Client: What is the target here, and what are we starting from? I have these two sequences.
Target sequence: MDNIHRLTAATILSLLSFSTMAQVITAVDSTIEGAEEKISTQASKEGKSYKILAASFKNRVYMTAELTPVNNK
Starting binder, a nanobody: QVQLQESGGGLVQAGGSLRLSCAASGSVSSIEAMGWYRQAPGKLRELVAIISLGGGIYYADSVKGRFTISRDNAKNTVYLQMNSLKAEDTAVYYCNAIVDIDGIYWHYWGQGTQVTVSS

Here is the predicted structure of the unmutated complex.
């Protein structure tokens, strides 16, 4: 049996491959679409766009994204 | 917001030990987990160890039995005791904190501290 109680943190962190300094968030959902909607909604709240860095598909979908500036806003 | 400050890096002989510290400040009551990553030149940043607020601990297979993560909640500080160091442990070590804000996990990073293991 896998170490399920550590899955959220370890899964999120294992997906990161990036330069430092960027705002990075992770959303969790049962579907790919749901996870990206959470990221898109949070980016909009921040007045930002986003770039998907990674996704993991185990028991849940873990999607990690970098929040990026919006040039025309 | 959370700020992280690492310390304790340096040059050490193979077989030696170092202890890294990472102090968190700012909105520290919202931290769900803290941990350590490392990045060697030309490689991806990899997870080394993580400790959750509830005390759950994870180690990468490459460091199990040699590294120990611990946390001092009163100081909002996490430590990485690194024993039996090897050349392949040479990297910049980054502290990481994960904050759950309304179902979104925010990642905060320190600036990194260099660990160099010489033979």
């Amino acid at each position: 049996m896998d170490n399920i109680h550590r899955l959220t943190a370890a899964t999120i962190l294992s997906l990161l491959s990036f330069s430092t300094m960027a705002q990075v968030i992770t959303a969790v959902d049962s579907t790919i679409e749901g996870a990206e909607e959470k990221i898109s909604t949070q980016a909009s709240k921040e007045g930002k766009s986003y770039k998907i860095l990674a996704a993991s598909f185990k028991n849940r979908v873990y999607m990690t994204a970098e929040l990026t500036p919006v040039n025309n806003k | 917001q959370v700020q992280l400050q690492e310390s304790g890096g340096g040059l050490v002989q193979a077989g030696g030990s170092l202890r890294l510290s990472c102090a968190a400040s700012g909105s520290v009551s919202s931290i769900e987990a803290m941990g350590w990553y490392r990045q060697a030149p030309g490689k991806l940043r990899e997870l080394v160890a993580i400790i959750s607020l509830g005390g759950g601990i994870y180690y990468a297979d490459s460091v199990k039995g040699r590294f120990t993560i611990s946390r001092d909640n009163a100081k909002n500080t996490v430590y990485l005791q690194m024993n039996s160091l090897k050349a392949e442990d040479t990297a910049v070590y980054y502290c990481n904190a994960i904050v759950d804000i309304d179902g979104i996990y925010w990642h905060y990073w320190g600036q990194g501290t260099q660990v160099t293991v010489s033979s």

Consultant: The target is a DUF1471 domain-containing protein from Enterobacterales, and the sequence may be one domain of it. Everything I describe, structures and outcomes alike, is computed; no assay stands behind any of it. Residues are numbered sequentially along each chain.

The site combines a greasy helix, roughly Asn3 to Leu15, with a strand from Val24 to Val28 and a second helix that offers Lys38, Gln42 and Glu46. In the starting model, the binder's third loop does most of the work. Its Ile104 rests on the target's Ile25, Ala27, Lys38 and Gln42, and its Trp106 covers Gln23, Ile25, Gln42, Glu46 and Leu67. Tyr105 and His107 pair backbone to backbone with the target's Thr26 and Val24.

Client: First, Y58D + I98V. How would you classify this variant: affinity-enhancing, affinity-reducing or neutral?

Consultant: Affinity-enhancing, by prediction, so both substitutions carry forward. The contacts don't explain why. Tyr58, in the binder's second loop, has no steady contact, and Asp58 only grazes the target's His5. Ile98, in the third loop, touches the target's Ala9 and Leu13, while Val98 holds neither steadily. The whole pose shifts, and the two substitutions can't be separated.

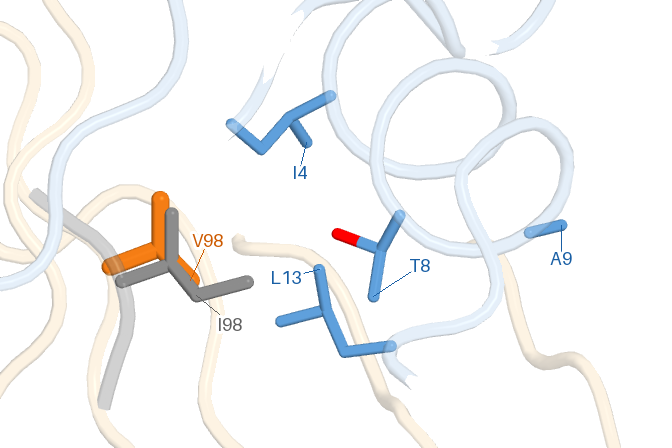
Binder substitution I98V, with the old side chain in gray, the new one in orange and the target's Ile4, Thr8, Ala9 and Leu13 in blue. Each close-up shows one of several predicted models, with close polar atoms joined by dashes; the discussion ignores those that don't recur across predictions.

Client: On that background, V98Y + Y105W. Any predicted binding penalty?

Consultant: Yes, a penalty is predicted, and the running best stays as it is. Position 98 has no steady contact before or after. Tyr105 lies against the target's Ile4, Leu7, Thr26 and Val28; Trp105 keeps only Thr26, along with the backbone pairing there. Perhaps the bulkier ring doesn't fit where the tyrosine did, though V98Y may contribute.

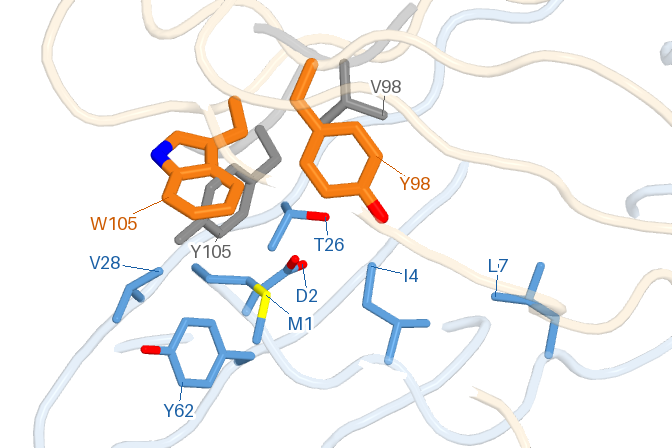
Binder substitutions Y105W and V98Y, with the target's Met1, Asp2, Ile4, Leu7, Thr26, Val28 and Tyr62.

Client: Now two neighbours in the second loop, I57L + D58H. Does the pair help or hurt?

Consultant: Neither; the predicted binding is about the same, and the running best is kept. Ile57 gives up a hydrogen bond from its backbone to the target's His5, and His58 loses the faint touch Asp58 had on that same residue. These contacts probably sit at the edge of the interface and carry little weight.

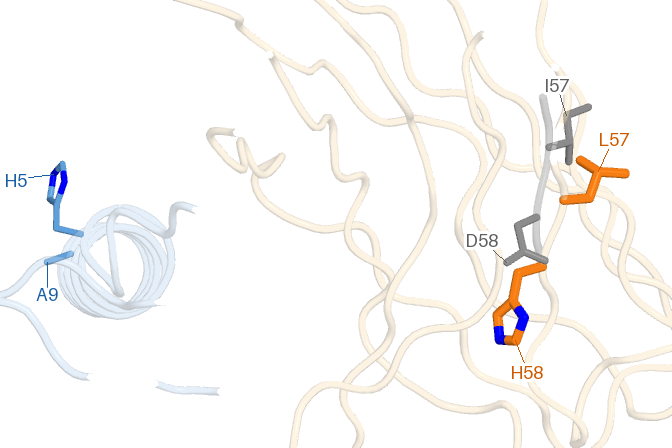
Binder substitutions D58H and I57L, with the target's His5 and Ala9.

Client: A33L + I104L puts leucine in the first and third loops. Is weaker binding predicted, compared with the running best?

Consultant: No; better binding is predicted, and both substitutions join the running best. Ala33 touches the target's Ile4, whereas Leu33 reaches Leu7. Leu104 keeps Ala27 and Gln42 but gives up Ile25 and Lys38. Elsewhere, the binder's His107 gains contact with the target's Ala10 and a hydrogen bond to Thr11. The larger greasy side chain at 33 plausibly suits this helix, but the variant doesn't show which substitution matters.

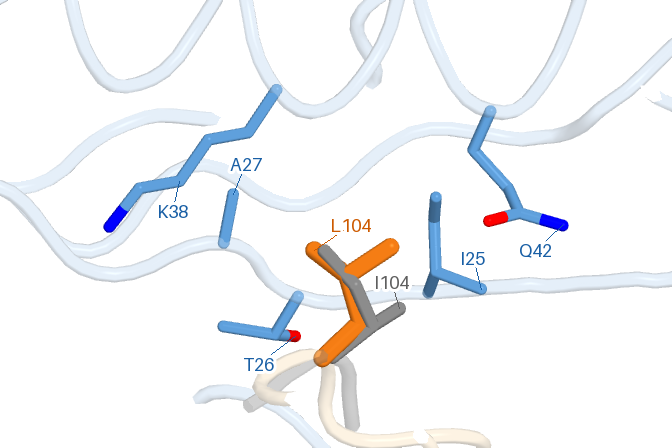
Binder substitution I104L, with the target's Ile25, Thr26, Ala27, Lys38 and Gln42.

Client: Thinking about D58E + Y105M. Worth it?

Consultant: Probably not; binding is predicted to fall a long way, so neither is kept. In the running best, Tyr105 now lies on the target's Leu7 and Val28. Met105 loses both, touching Thr26 instead, although the backbone pairing with Thr26 survives. Glu58 has no steady contact. A flexible, non-aromatic chain seems a poor stand-in for the tyrosine ring, with D58E as a possible accomplice.

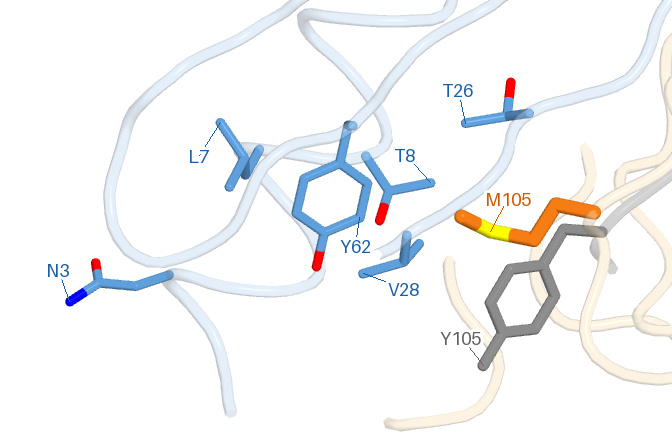
Binder substitution Y105M, with the target's Asn3, Leu7, Thr8, Thr26, Val28 and Tyr62.

Client: L104H + Y105G changes two adjacent positions. Does it weaken or strengthen the predicted association?

Consultant: It weakens it greatly, according to the prediction, and the running best stands. His104 leaves the target's Ala27 and Gln42 for Lys38. Gly105 has no side chain to cover Leu7 and Val28, so only its backbone link to Thr26 remains. The binder also settles in a different pose. Losing greasy surface at both positions is a likely cause, but their shares are unknown.

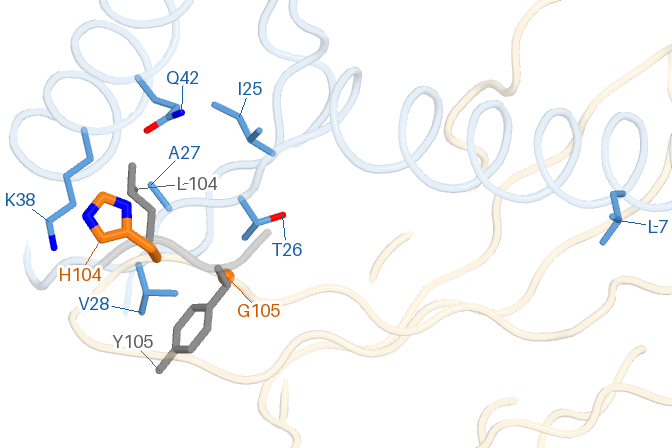
Binder substitutions Y105G and L104H, with the target's Leu7, Ile25, Thr26, Ala27, Val28, Lys38 and Gln42.

Client: How would you classify I50S + W106N?

Consultant: Affinity-reducing, and strongly so by prediction; neither is adopted. Trp106 spreads over the target's Gln23, Ile25, Gln42 and Leu67, while Asn106 makes only marginal contact with Gln23, Val24 and Ile25. Ser50 loses the contact Ile50 has with Thr8. A small polar side chain probably can't replace the broad indole, though I50S may add to the loss.

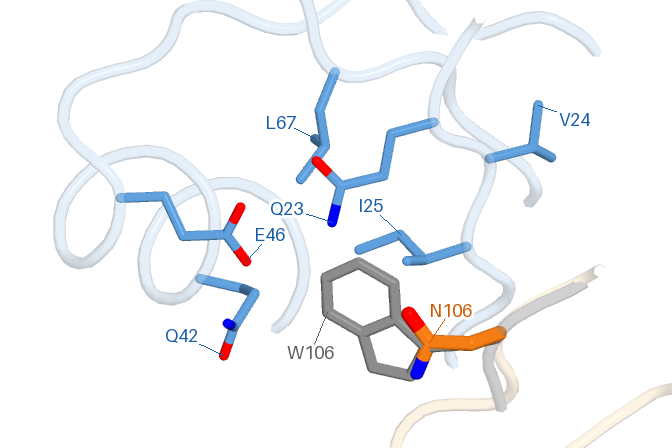
Binder substitution W106N, with the target's Gln23, Val24, Ile25, Gln42, Glu46 and Leu67.

Client: L33I + L104I swaps both leucines for isoleucine. Any predicted binding penalty?

Consultant: None predicted, and no bonus either; the leucines stay. Ile33 still touches the target's Leu7 and adds Ile4. Ile104 keeps Ala27 and Gln42 and adds Ile25. Leucine and isoleucine are the same size and equally greasy, which likely explains why the exchange is tolerated.

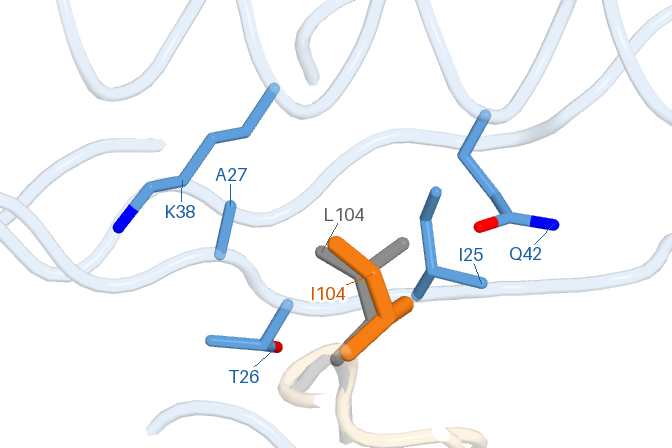
Binder substitution L104I, with the target's Ile25, Thr26, Ala27, Lys38 and Gln42.

Client: And L33Q + Y105N: does it help or hurt?

Consultant: It hurts, with a large predicted drop, and the running best is unchanged. The model can't place this variant reliably, so there are no new contacts to read. What is at stake is Leu33 on the target's Leu7, and Tyr105 on Leu7 and Val28. Both substitutions put a polar amide where a side chain faces greasy residues, a plausible reason for the fall.

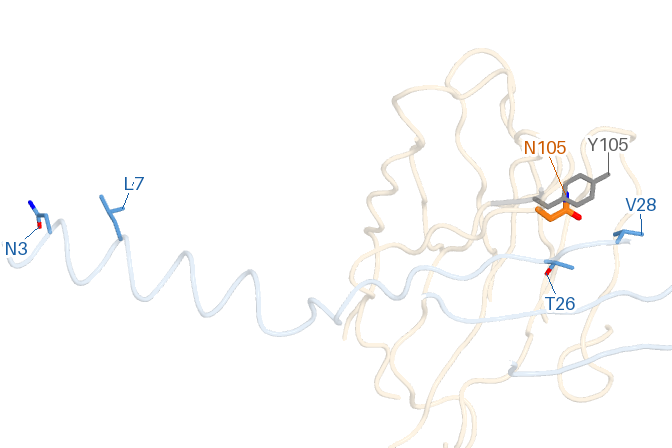
Binder substitution Y105N, with the target's Asn3, Leu7, Thr26 and Val28.

Client: Is D58S + H107I predicted to bind less well than the running best?

Consultant: Yes, much weaker binding is predicted, and the running best holds. Again there is no dependable placement. His107 in the running best touches the target's Ala10, Thr11, Val24 and Ile25, and its side chain hydrogen-bonds to Thr11 and Thr26. Isoleucine can't form side-chain hydrogen bonds, which may be the main cost. Asp58 only grazes His5, but D58S isn't tested alone.

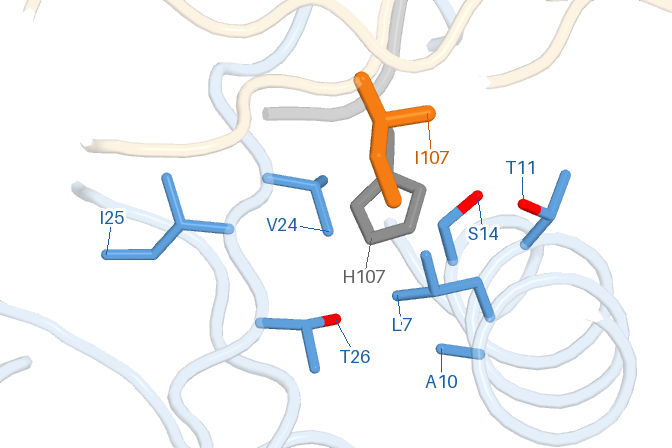
Binder substitution H107I, laid onto the earlier design's pose, with the target's Leu7, Ala10, Thr11, Ser14, Val24, Ile25 and Thr26.

Client: I50L + W106F keeps both side chains greasy. Worth it?

Consultant: Probably not; a large fall in binding is predicted, so both are dropped. Leu50 still touches the target's Thr8, as Ile50 does. Phe106 holds Ile25 and Gln42 but loses Gln23 and Leu67. That points toward position 106, where a smaller ring covers less of the target, without proving it.

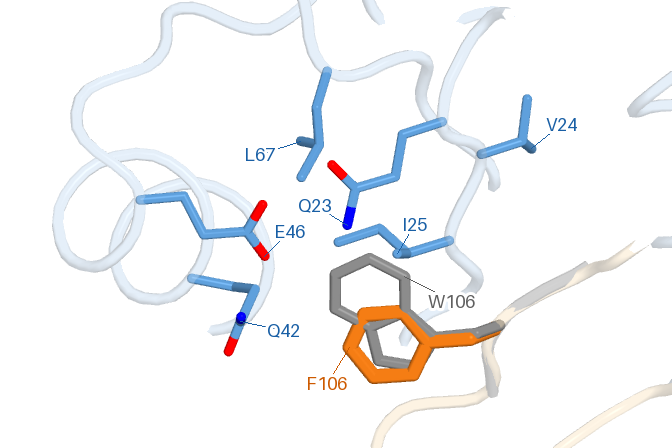
Binder substitution W106F, with the target's Gln23, Val24, Ile25, Gln42, Glu46 and Leu67.

Client: Does I50Q + W106L weaken or strengthen the predicted association?

Consultant: Weakens it, with a large predicted loss; the running best remains. No trustworthy arrangement emerges, so the new contacts are unknown. Leucine is greasy but much smaller than tryptophan and has no ring, so it probably can't cover the same four target residues. Gln50 also brings polarity to the spot where Ile50 meets Thr8, and the two effects can't be divided.

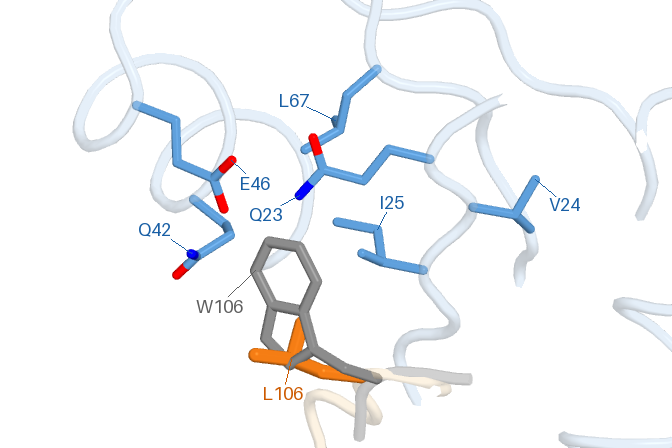
Binder substitution W106L, with the target's Gln23, Val24, Ile25, Gln42, Glu46 and Leu67.

Client: Next, S52G + L104D. Your classification?

Consultant: Affinity-reducing by a wide margin, as predicted, and not carried forward. The modelled placement is too uncertain to interpret. In the running best, Ser52 touches the target's Ile4 and Leu104 covers Ala27 and Gln42. A charged aspartate is a likely misfit in leucine's place, but the loss of Ser52's side chain could matter too.

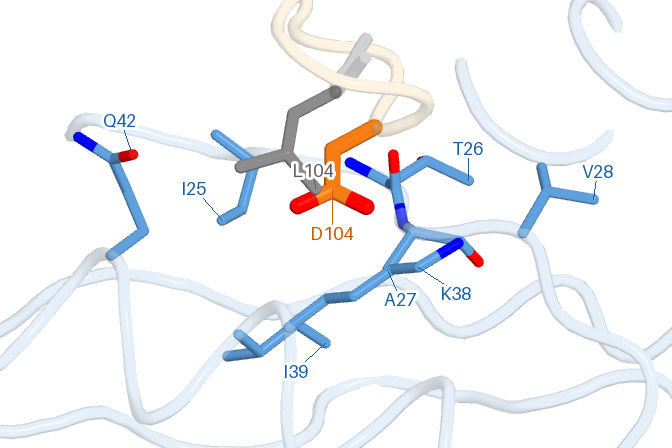
Binder substitution L104D, laid onto the earlier design's pose, with the target's Ile25, Thr26, Ala27, Val28, Lys38, Ile39 and Gln42.

Client: S52I + Y105G adds bulk at one position and removes it at another. Any predicted penalty?

Consultant: Yes, a large one is predicted, and the running best stands. Ile52 loses the target's Ile4 and only skims Leu7. Gly105 keeps the backbone pairing with Thr26 but gives up Leu7 and Val28. That pairing evidently doesn't make up for the missing ring, if position 105 is indeed the main cause.

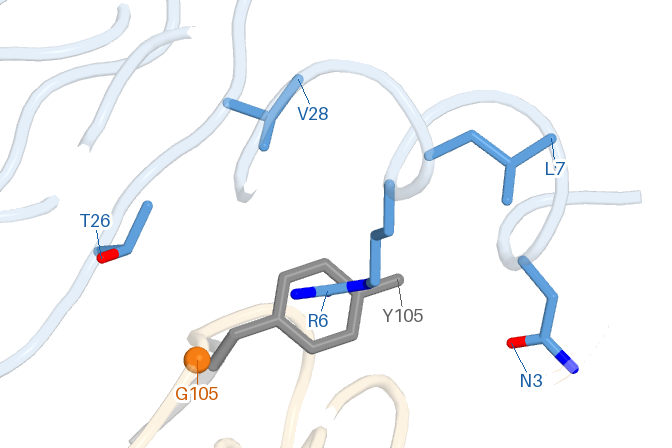
Binder substitution Y105G, with the target's Asn3, Arg6, Leu7, Thr26 and Val28.

Client: L33I + H107R: help or hurt?

Consultant: Hurts, and badly, by prediction; neither is kept. The placement is unreliable. L33I was tolerated alongside L104I, so suspicion falls on H107R. Arginine is longer and positively charged, and probably doesn't fit where His107 meets the target's Ala10, Thr11, Val24 and Ile25.

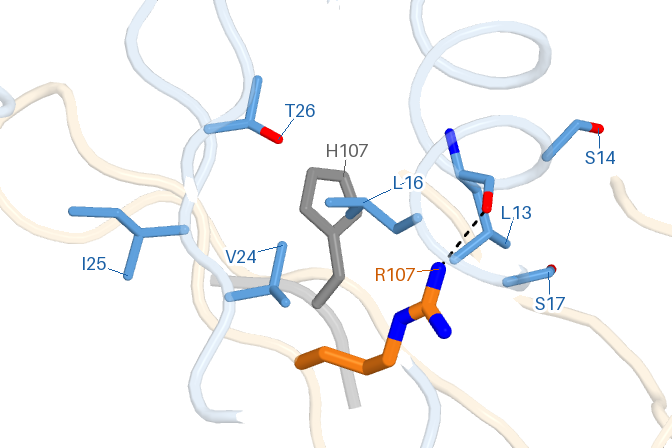
Binder substitution H107R, with the target's Leu13, Ser14, Leu16, Ser17, Val24, Ile25 and Thr26.

Client: And D58E + Y105R: is it predicted to bind less well than the running best?

Consultant: Yes, far weaker binding is predicted, and the running best is untouched. No confident contacts can be read for either new residue. Arginine puts a positive charge where Tyr105 lies on the target's Leu7 and Val28, a plausible mismatch, though D58E travels with it.

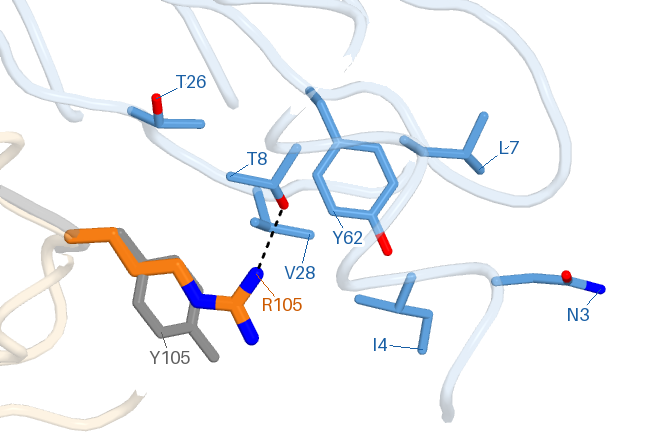
Binder substitution Y105R, with the target's Asn3, Ile4, Leu7, Thr8, Thr26, Val28 and Tyr62.

Client: I50A + W106Y keeps an aromatic at 106. Worth it?

Consultant: Probably not; binding is predicted to drop sharply, so the tryptophan stays. Tyr106 touches the target's Ile25 and gains a hydrogen bond to Gln42, but loses Gln23 and Leu67. Ala50 no longer holds Thr8. The new hydrogen bond apparently doesn't repay the lost coverage, though I50A may share the blame.

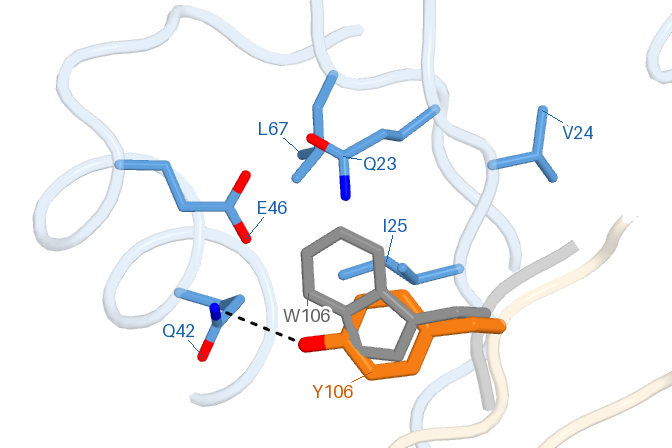
Binder substitution W106Y, with the target's Gln23, Val24, Ile25, Gln42, Glu46 and Leu67.

Client: Does N96Q + Y105P weaken or strengthen the predicted association?

Consultant: Weakens it, again by a large predicted margin, and the running best is retained. The variant has no reliable placement. Asn96 touches the target's Thr11 in the running best, and Tyr105 supplies both a ring and backbone pairing. Proline lacks that aromatic ring and stiffens the chain, so it is the likelier culprit, but N96Q isn't cleared.

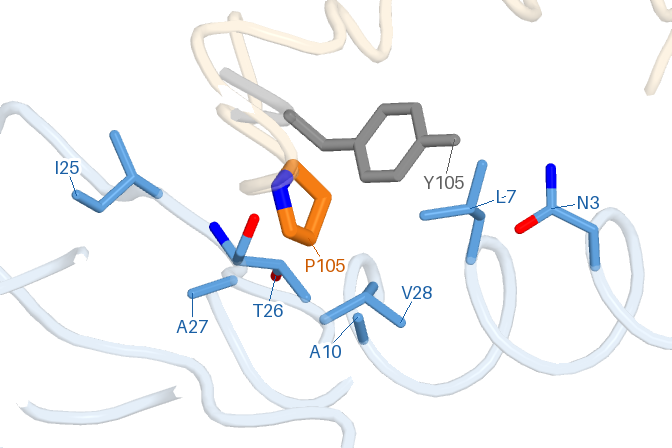
Binder substitution Y105P, laid onto the earlier design's pose, with the target's Asn3, Leu7, Ala10, Ile25, Thr26, Ala27 and Val28.

Client: L33Q + Y105F. How would you classify that one?

Consultant: Affinity-reducing, with a large predicted loss, so neither substitution is adopted. Phe105 retains Val28 and the backbone pairing with Thr26, and touches Ile4, but loses the target's Leu7. Gln33 also leaves Leu7, making a hydrogen bond to Thr8 instead. Polarity at 33 may be the problem, or the missing tyrosine hydroxyl at 105; the contacts don't decide.

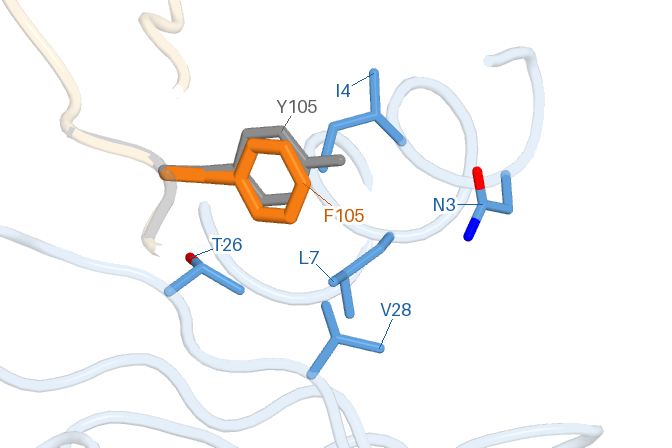
Binder substitution Y105F, with the target's Asn3, Ile4, Leu7, Thr26 and Val28.

Client: So which design is the overall best?

Consultant: The one carrying A33L, Y58D, I98V and I104L, predicted to be far better than the start, with moderate confidence in its modelled interface.
Final binder: QVQLQESGGGLVQAGGSLRLSCAASGSVSSIELMGWYRQAPGKLRELVAIISLGGGIDYADSVKGRFTISRDNAKNTVYLQMNSLKAEDTAVYYCNAVVDIDGLYWHYWGQGTQVTVSS

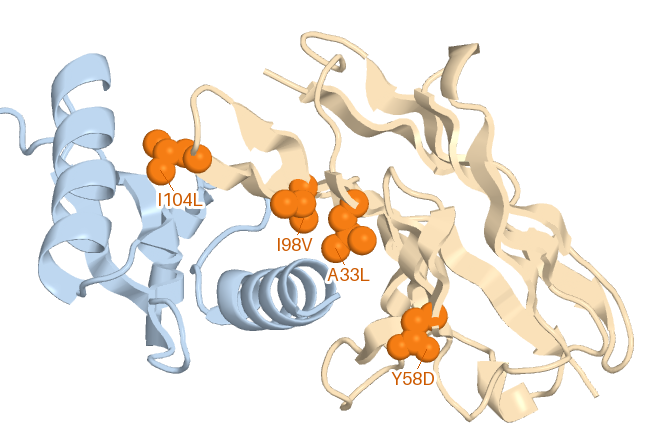
The whole final complex, with the target in pale blue, the binder in pale orange and the side chains that differ from the start as orange spheres.

Client: What does this target want from a binder, then?

Consultant: The predictions favor a third loop that lays large side chains across the strand and both helices. Keep Trp106: asparagine, phenylalanine, leucine and tyrosine all accompany large predicted losses, so being greasy or aromatic isn't enough. Each came with a change at Ile50, however, so position 50 has no clear lesson of its own.

Keep Tyr105 as well. Every replacement tried there, whether aromatic, flexible, polar, charged or absent, sits in a variant predicted to be worse, and preserving the backbone pairing with the target's Thr26 doesn't rescue it. Keep His107, which combines packing with hydrogen bonds; isoleucine and arginine both accompany large predicted losses.

At 104, use leucine or isoleucine against the target's Ala27 and Gln42, and avoid aspartate and probably histidine. At 33, either of the same two greasy residues suits the target's Leu7; glutamine appears only in variants predicted to be much worse, always with a change at 105.

The rest is less certain. Asp58 and Val98 arrive together in a predicted gain the contacts don't explain, and histidine at 58 looks tolerable. Ser52 and Asn96 are best left alone, since their changes were never tested apart from more suspect ones.